The site on this bacterial monooxygenase asked a binder to handle several kinds of chemistry at once. Aromatic and aliphatic side chains lay between a helical face rich in charged residues and a strand with backbone groups open to hydrogen bonding. A nanobody had to cover the greasy surface without stripping water from polar groups and leaving them unpaired.

Target sequence: MNNHLFIIARIFPKTEFFAQAKQAILSIVPNTLEEEGCLQFAVHEDGKCLFLYEEWRSQEDLEKHYTMPYIAPIFEAYKEWLKEPVEINKLERLV

Starting nanobody: QWQLVESGGGLVQAGGSLRLSCTASGFSSKFFSSGWYRQTAGNEREWVALISRGGRTEYADSVKGRFTISRDNAKNTVYLQMNSLKPEDTAVYYCTALILDWRRRRLLFYWGQGTPVTVSS

Predicted complex (target, then binder):
Amino acid sequence: MNNHLFIIARIFPKTEFFAQAKQAILSIVPNTLEEEGCLQFAVHEDGKCLFLYEEWRSQEDLEKHYTMPYIAPIFEAYKEWLKEPVEINKLERLV
Amino acid sequence: QWQLVESGGGLVQAGGSLRLSCTASGFSSKFFSSGWYRQTAGNEREWVALISRGGRTEYADSVKGRFTISRDNAKNTVYLQMNSLKPEDTAVYYCTALILDWRRRRLLFYWGQGTPVTVSS
């Protein structure tokens, strides 16, 4: 019985900041994948939006992720870069 | 609607202490992550300390051993105890909260208005 947390986050950068927002997320991927509670962290884009599919052992582990020092600068930059807040969906895995 | 209210800033001599407070109003006790940033004149805001809902803390190297972040979830309040203050700690200090709202499908990041701290030599 597995109570892992599955989420998809959608990030909506302003057009002029899309490349910067993408690079900021890509830059934290190695550190994020080394976190004990991170089981998946996959980043996709369609040219307008970034899509982060994530699996965490628990919500506590996701909360720990958001305390990491490499995350805080991204949220500061995102105040300027994003046209709307990050959308985050809790998912149930079917297959 | 979320609102962050800061207090505790002021003027203090080097070597002294201050305690900053940040209270969230209009909010359930579901802070996901919270913290403090600071900004000196002419510079970008820099993070100082972060705390998760479960109490895990992280500190910038420049404040480790001198500053302590803590939280009281019942009061929706986050504290920054600043000891052994130095003139380079002079800045406007901003409280933050990161809210994970599953119902509205939003990850929201809030700033306080800032509280000035001046450390005189």
């Amino acid at each position: 019985m597995n109570n892992h947390l599955f989420i998809i986050a959608r990030i909506f950068p302003k057009t002029e900041f899309f490349a910067q927002a993408k690079q900021a997320i890509l830059s934290i991927v190695p550190n994020t994948l080394e976190e004990e509670g991170c089981l998946q962290f996959a980043v996709h884009e369609d040219g307008k939006c970034l899509f982060l599919y994530e699996e965490w052992r628990s919500q506590e582990d996701l909360e720990k992720h958001y305390t990491m020092p490499y995350i805080a600068p991204i949220f500061e930059a995102y105040k300027e870069w994003l046209k709307e807040p990050v959308e985050i969906n809790k998912l149930e895995r079917l297959v | 609607q979320w609102q962050l209210v800061e207090s505790g800033g002021g003027l203090v001599q080097a070597g002294g202490s201050l305690r900053l407070s940040c209270t969230a109003s209009g909010f359930s006790s579901k802070f996901f992550s919270s913290g403090w940033y600071r900004q000196t004149a002419g510079n970008e805001r820099e993070w100082v300390a972060l705390i998760s809902r479960g109490g895990r803390t992280e500190y910038a190297d420049s404040v480790k051993g001198r500053f302590t972040i803590s939280r009281d979830n019942a009061k929706n309040t986050v504290y920054l105890q600043m000891n052994s203050l130095k003139p380079e700690d002079t800045a406007v200090y901003y409280c933050t909260a990161l809210i994970l709202d599953w119902r509205r499908r939003r990850l929201l990041f809030y700033w306080g208005q800032g509280t000035p701290v001046t450390v005189s030599s």

Residues are numbered sequentially along each chain, not by an antibody scheme. All structures and changes in binding were computed predictions, and none was measured.

## Round 1: R105K

Binder R105, in CDR3, made a backbone hydrogen bond with target I88 and also bonded to target N89. With R105K, predicted binding was on par with the running best, which remained the starting design. Lysine kept both bonds, suggesting that neither needed arginine's guanidinium group.

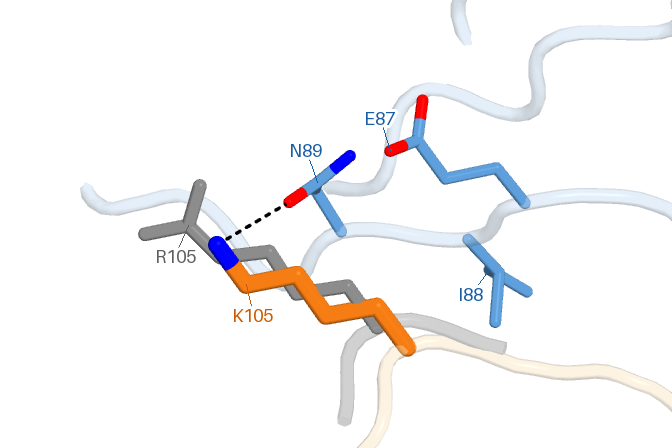
R105K beside target E87, I88 and N89, with the old side chain gray, the new one orange and target residues blue. Throughout, dashed lines are the polar contacts of just the one model drawn; the text goes by what most predictions agree on, which may be fewer bonds.

## Round 2: R106G+L107R

Binder R106 formed a salt bridge with target E84 and lay against P85 and E87. Its neighbor L107 sat among target Y66, F75 and V86, pairing backbones with V86. Versus the running best, R106G+L107R was predicted to bind far worse. No reliable docked structure emerged. A charge in a hydrophobic patch and a floppier backbone were both plausible causes.

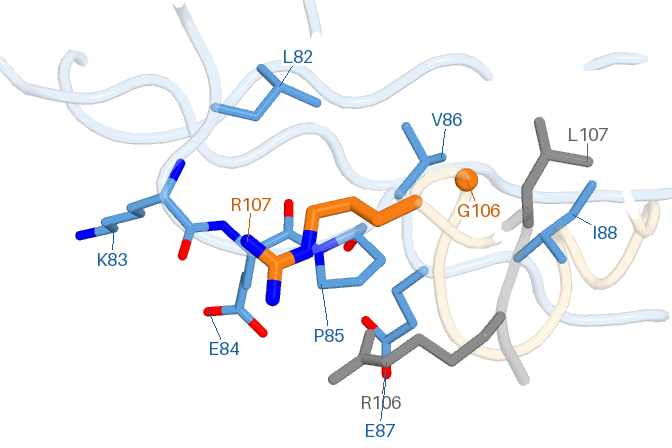
R106G+L107R overlaid on the earlier pose, along target L82 through I88.

## Round 3: R106Y+L107W+L108M

These swaps replaced the same two binder residues along with L108, which rested on target P85. The predicted outcome was a loss of binding. Tyrosine gave up the salt bridge and only grazed the strand. Tryptophan still met the hydrophobic patch, even reaching target I88, but lacked the backbone bond to V86. Added bulk apparently did not repay the lost polar contacts.

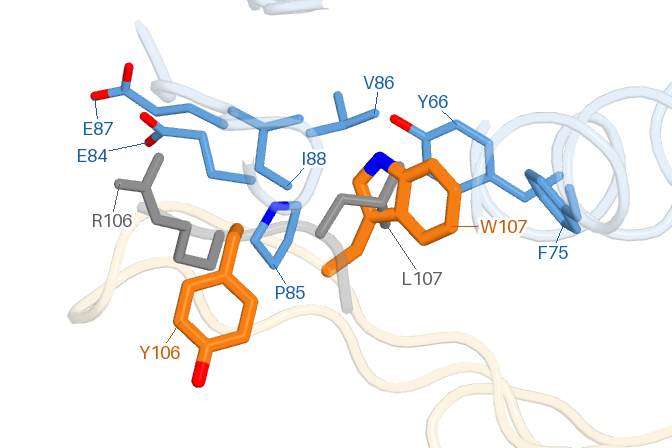
R106Y and L107W with target Y66, F75 and E84 through I88.

## Round 4: F32S+R105F+R106I

Binder F32, in CDR1, leaned on target L62, E63 and Y66, while binder R105 and R106 bonded to target N89 and E84. With all three replaced, modelled binding was looser than in the running best. Serine reached only target E63, phenylalanine kept the backbone pairing but lost the N89 bond, and isoleucine merely brushed the strand. Any of these losses could have contributed.

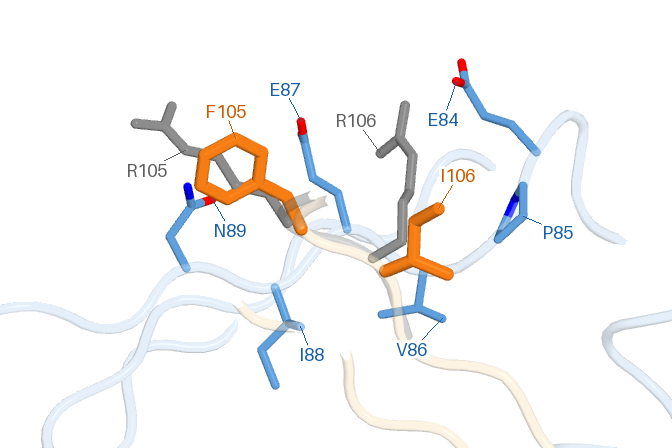
R105F and R106I along target E84 through N89.

## Round 5: L98I+R105K

Binder L98, early in CDR3, touched target Y66 and F75, and binder R105 held the strand. Versus the running best, L98I+R105K was predicted to bind about equally well, and it was not kept. Isoleucine traded target F75 for T67, and lysine preserved the strand bonds. Position 98 seemed able to accept another aliphatic shape.

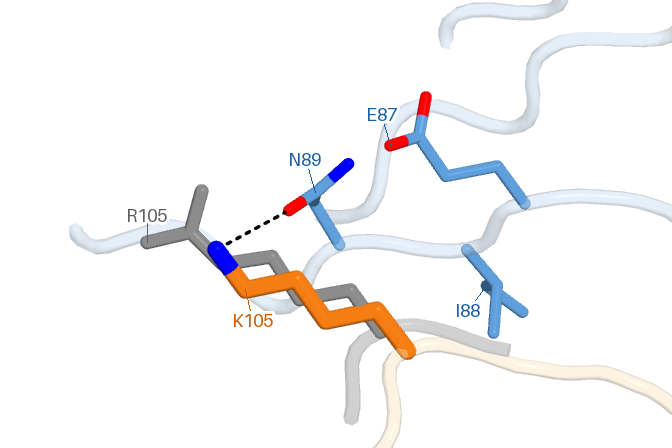
R105K with target E87, I88 and N89.

## Round 6: L98E+R104L+R105K

Here glutamate replaced binder L98 beside target Y66 and F75, leucine replaced binder R104, which had no steady partner, and R105K recurred at the strand. The computed outcome was a large loss of binding, with no dependable placement on the target. Since R105K had been tolerated, the likeliest culprit was a carboxylate against aromatic rings, although R104L could not be cleared.

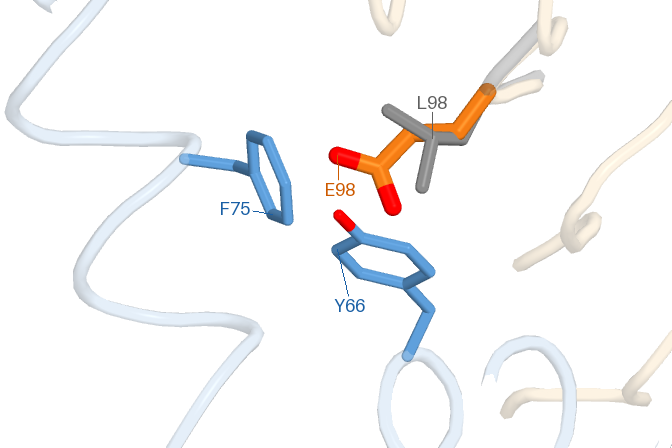
L98E overlaid on the earlier pose, beside target Y66 and F75.

## Round 7: W102V+R106N

Binder W102 spread across target L5, I7, I88, N89 and K90 and hydrogen bonded to Q59, while binder R106 paired with target E84. With W102V+R106N, predicted binding was far looser than in the running best. The complex was too uncertain for its contacts to be read. Valine has neither the breadth nor the donor group of an indole, which probably mattered, though the accompanying swap also removed a charge.

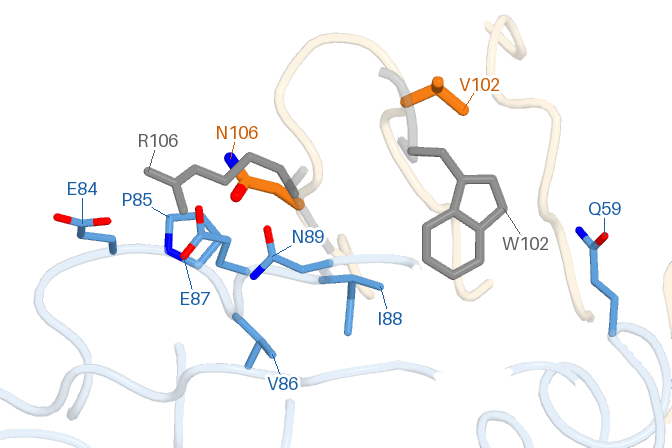
W102V+R106N with target Q59 and E84 through N89.

## Round 8: F32L+G54E+R56L

On the helical face, binder F32 covered target L62, E63 and Y66. In CDR2, G54 skimmed target E63 and R56 lay against target K64. Versus the running best, the variant was predicted to bind worse. The leucines kept most of the old contacts, apart from target L62, but the new glutamate sat close to target E63. Repulsion between the acids was a reasonable explanation, though it was not isolated.

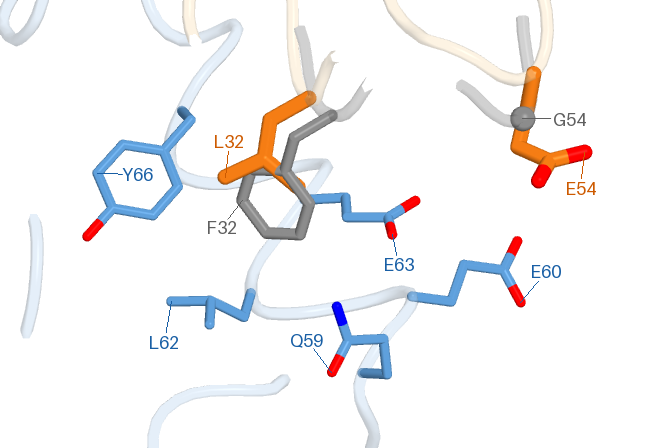
F32L and G54E near target Q59, E60, L62, E63 and Y66.

## Round 9: L100I+L107I

Binder L100 touched target I88, and binder L107 occupied the patch formed by target Y66, F75 and V86. The predicted outcome of making both isoleucine was a gain in binding, and this became the running best.

The nanobody shifted on the target. Its I100 now met target L62, E63 and Y66, while I107 met target Y66, F75 and I88, without the V86 backbone bond. Binder Y37 gained a hydrogen bond to the backbone of target T67, and binder S52 one to target E60, as binder F32 lost contacts. Isoleucine branches nearer the backbone than leucine, which may have reseated the loop while keeping it hydrophobic. The credit belonged to the pair.

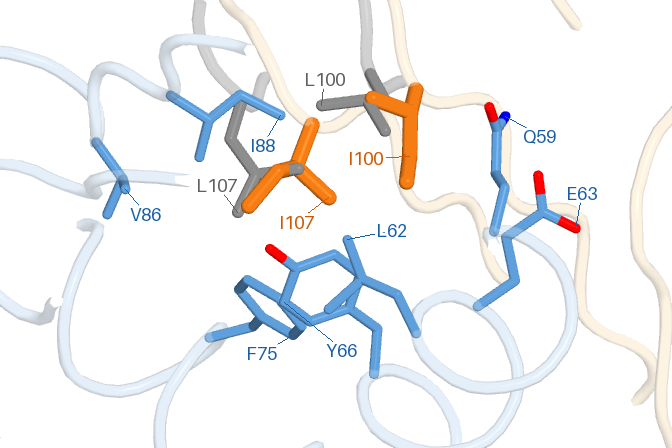
L100I+L107I among target L62, E63, Y66, F75, V86 and I88.

## Round 10: R105K

In the shifted pose, binder R105 had added a salt bridge with target E87 to its bonds with I88 and N89. With R105K, modelled binding was on par with the running best, so arginine stayed. Lysine lost the bridge but kept the hydrogen bonds, suggesting that the bridge contributed little.

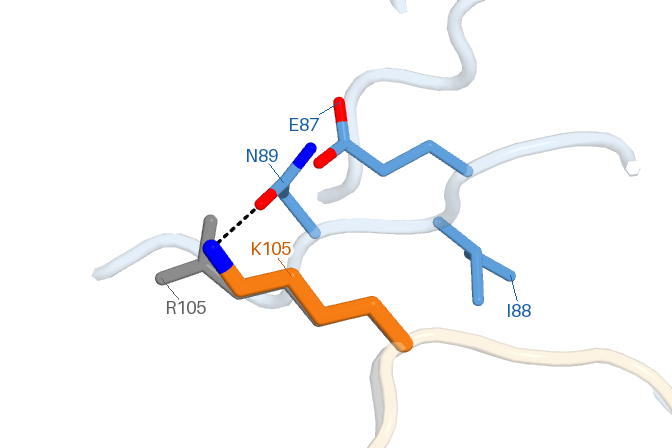
R105K against target E87, I88 and N89.

## Round 11: S52Y+L98V

Binder S52 hydrogen bonded to target E60, and binder L98 now touched target E63, Y66 and T67. Versus the running best, S52Y+L98V was predicted to bind better, and both swaps were carried forward. Tyrosine lay across target E60 and K64, valine kept only Y66, and binder S33 gained a hydrogen bond to target E63. A broader side chain in CDR2 and a smaller one in CDR3 may together have let the helix settle more closely.

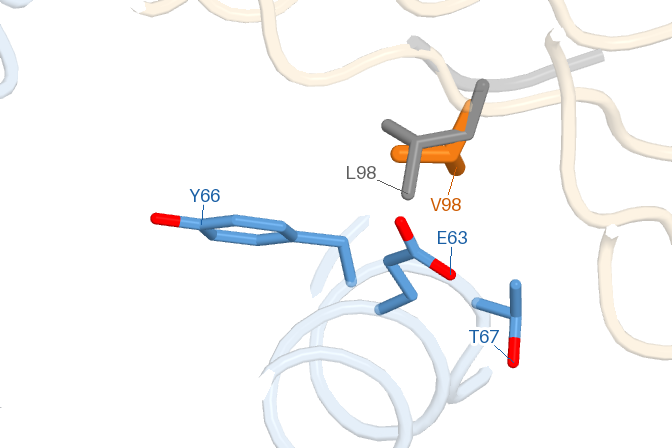
L98V beside target E63, Y66 and T67.

## Round 12: R56N+R105L+R106L

Binder R56 formed a salt bridge with target E60, binder R105 bonded to target E87, I88 and N89, and binder R106 by now only rested on target P85. The predicted outcome of replacing all three was a large loss of binding. Asparagine hardly reached target E60. The leucines still lay along the strand, and the backbone pairing survived, but the E87 bridge and N89 bond were gone. Removing so much positive charge opposite an acidic surface was probably costly.

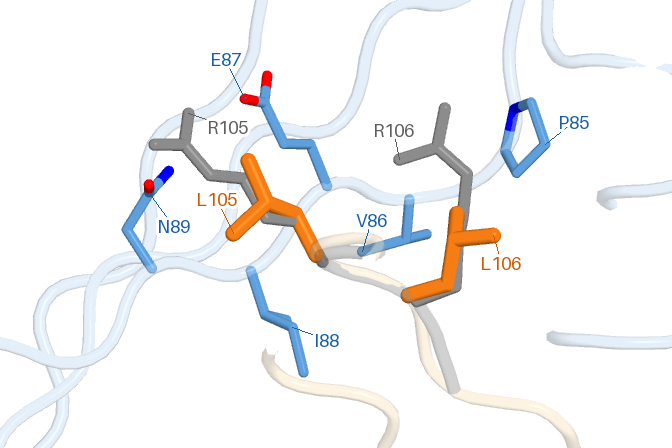
R105L and R106L along target P85 through N89.

## Round 13: Y52I

Binder Y52 covered target E60 and K64. With Y52I, computed binding was looser than in the running best. Isoleucine touched the same residues, and contacts elsewhere were both gained and lost, so the contacts offered no clear explanation. A flat ring may simply have fitted those long side chains better.

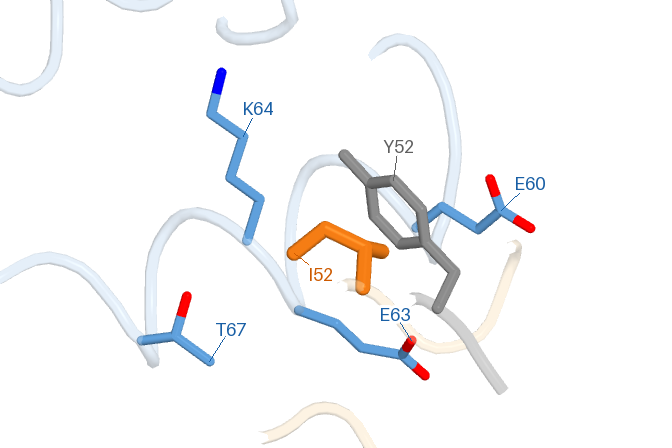
Y52I with target E60, E63, K64 and T67.

## Round 14: R105K+R106L

Binder R105 held target E87, I88 and N89, and binder R106 lay on target P85. Versus the running best, R105K+R106L was expected to bind about equally well, and it was not adopted. Lysine kept the polar bonds and leucine still covered the proline. That pointed to R56N, R105L or the combined loss of charge as the trouble in round 12.

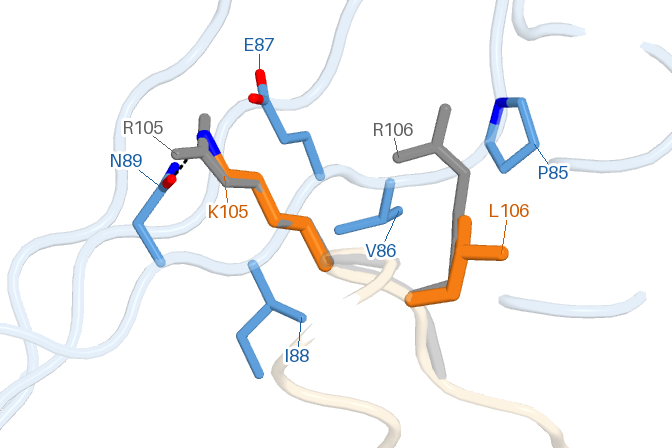
R105K+R106L beside target P85 through N89.

## Round 15: S33T

Binder S33, in CDR1, touched and hydrogen bonded to target E63. The predicted outcome of S33T was a gain in binding, making it the running best. Threonine kept the bond, and new contacts appeared from binder V98, I100 and W111 to target E63, I88 and F75, respectively. The added methyl group probably steadied the hydroxyl and tightened the surrounding fit.

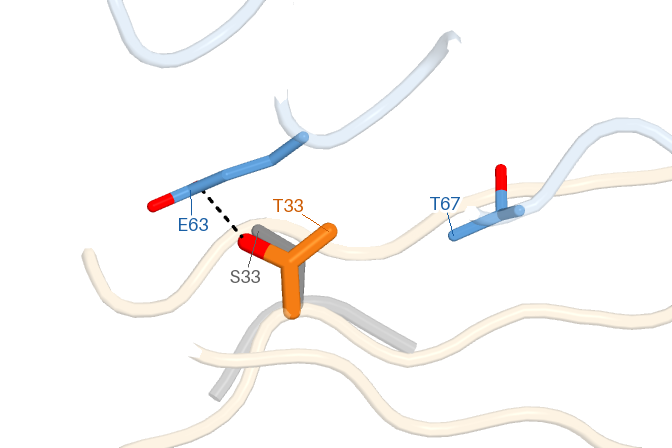
S33T beside target E63 and T67.

## Round 16: R105K

Binder R105 still bridged to target E87 and bonded to I88 and N89. With lysine there, predicted binding was level with the running best, which stood unchanged. As in round 10, the hydrogen bonds survived and the salt bridge seemed dispensable.

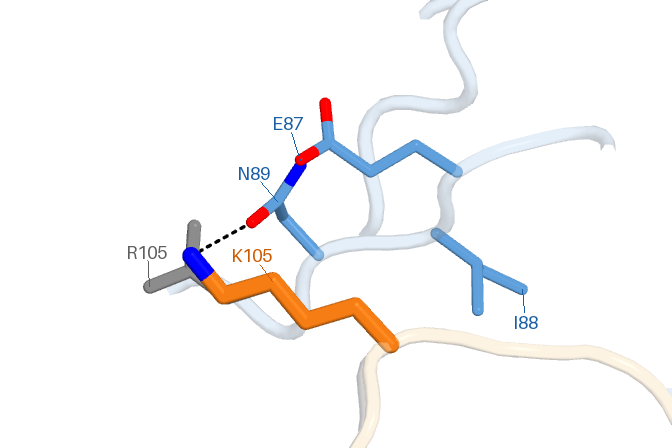
R105K next to target E87, I88 and N89.

## Round 17: T33K

Binder T33 was hydrogen bonded to target E63. Versus the running best, T33K was predicted to bind far worse. Lysine touched target E63 and T67 but made no hydrogen bond or salt bridge. In the binder's framework, R45 lost target P69, and W47 lost target K64 and M68. Despite its complementary charge, lysine was probably too long and wedged the surfaces apart.

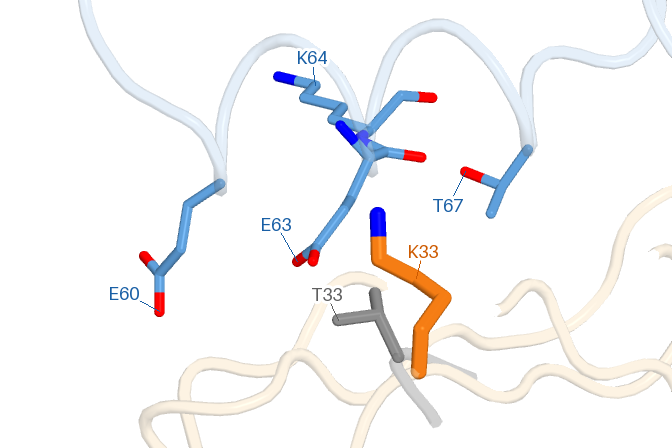
T33K among target E60, E63, K64 and T67.

## Round 18: T33Q+Y52E

Binder T33 bonded to target E63, and binder Y52 rested on target E60. The modelled outcome of T33Q+Y52E was a large loss of binding. Glutamine lost the hydrogen bond, and glutamate brought a like charge up to target E60. The framework contacts lost with T33K vanished again, although binder Y37 gained bonds to the target backbone. Crowding and repulsion may both have contributed.

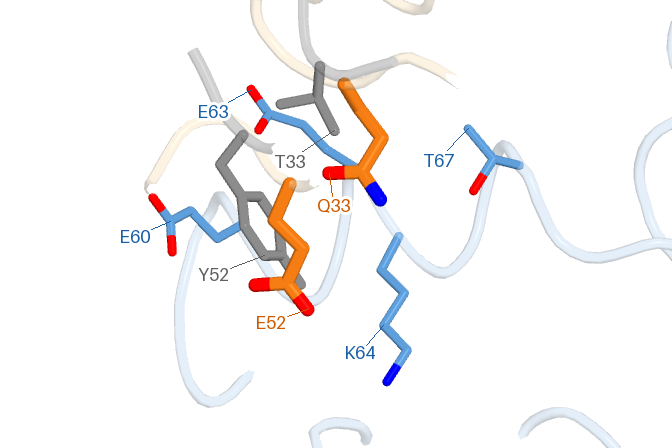
T33Q+Y52E with target E60, E63, K64 and T67.

## Round 19: G54S+R105K+F109L

Binder G54 had no steady contact, binder R105 held the strand, and binder F109 touched target Y66, A72 and F75. With all three swapped, predicted binding was tighter than in the running best, and the variant took its place. Serine hydrogen bonded to target E60, lysine kept the strand hydrogen bonds, and leucine retained only target F75. Since R105K alone had been neutral, the gain probably came from G54S, F109L or both.

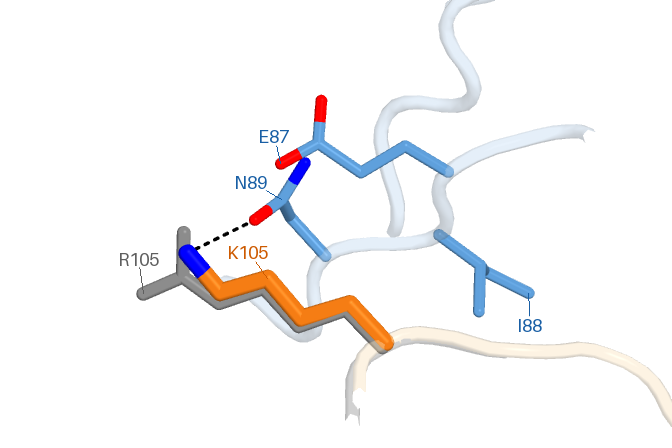
R105K alongside target E87, I88 and N89.

## What the predictions favored

The best design overall came from round 19. It carried S33T+S52Y+G54S+L98V+L100I+R105K+L107I+F109L and was predicted to bind far better than the starting nanobody.

Final sequence: QWQLVESGGGLVQAGGSLRLSCTASGFSSKFFTSGWYRQTAGNEREWVALIYRSGRTEYADSVKGRFTISRDNAKNTVYLQMNSLKPEDTAVYYCTAVIIDWRRKRILLYWGQGTPVTVSS

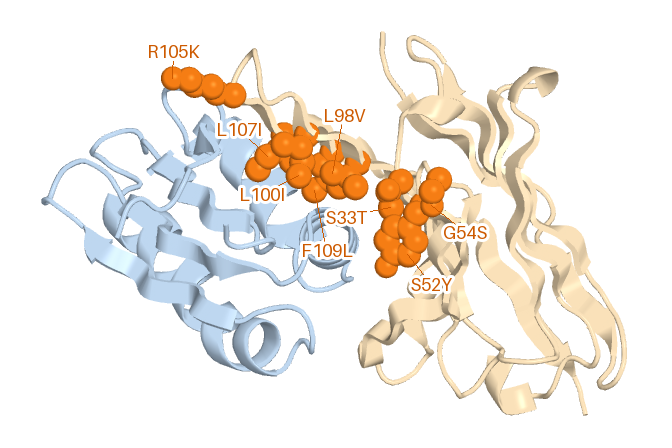
The whole final complex, with the target pale blue, the binder pale orange and side chains that differ from the start as orange spheres.

Over the target's hydrophobic surface around Y66, F75 and I88, the predictions favored moderately sized aliphatic side chains from CDR3: V98, I100, I107 and L109. Binder W102 extended that cover to target L5 and I7, though it was never swapped alone. At the strand, binder position 105 paired backbones with target I88 and did equally well with arginine or lysine, each bonding to target N89. Position 106 tolerated leucine once the pose had shifted.

Against target E60 and E63, the predictions favored small hydroxyl-bearing residues at binder 33 and 54, especially threonine at 33, and tyrosine at 52. Binder R53 and R56 supplied salt bridges to those acids, and binder E58 paired with target K64. Framework Y37, R45, W47 and W111 completed the interface but were never varied.

The designs predicted to bind more weakly put charges into the hydrophobic patch, set acids near target E60 or E63, lengthened residue 33, shrank W102, placed tryptophan at 107, or traded several arginines for neutral residues. Most of those changes came in combination, so their separate costs remained uncertain. The clearest single lesson came from position 33, where the predictions preferred a short hydrogen bond donor to a long side chain of complementary charge.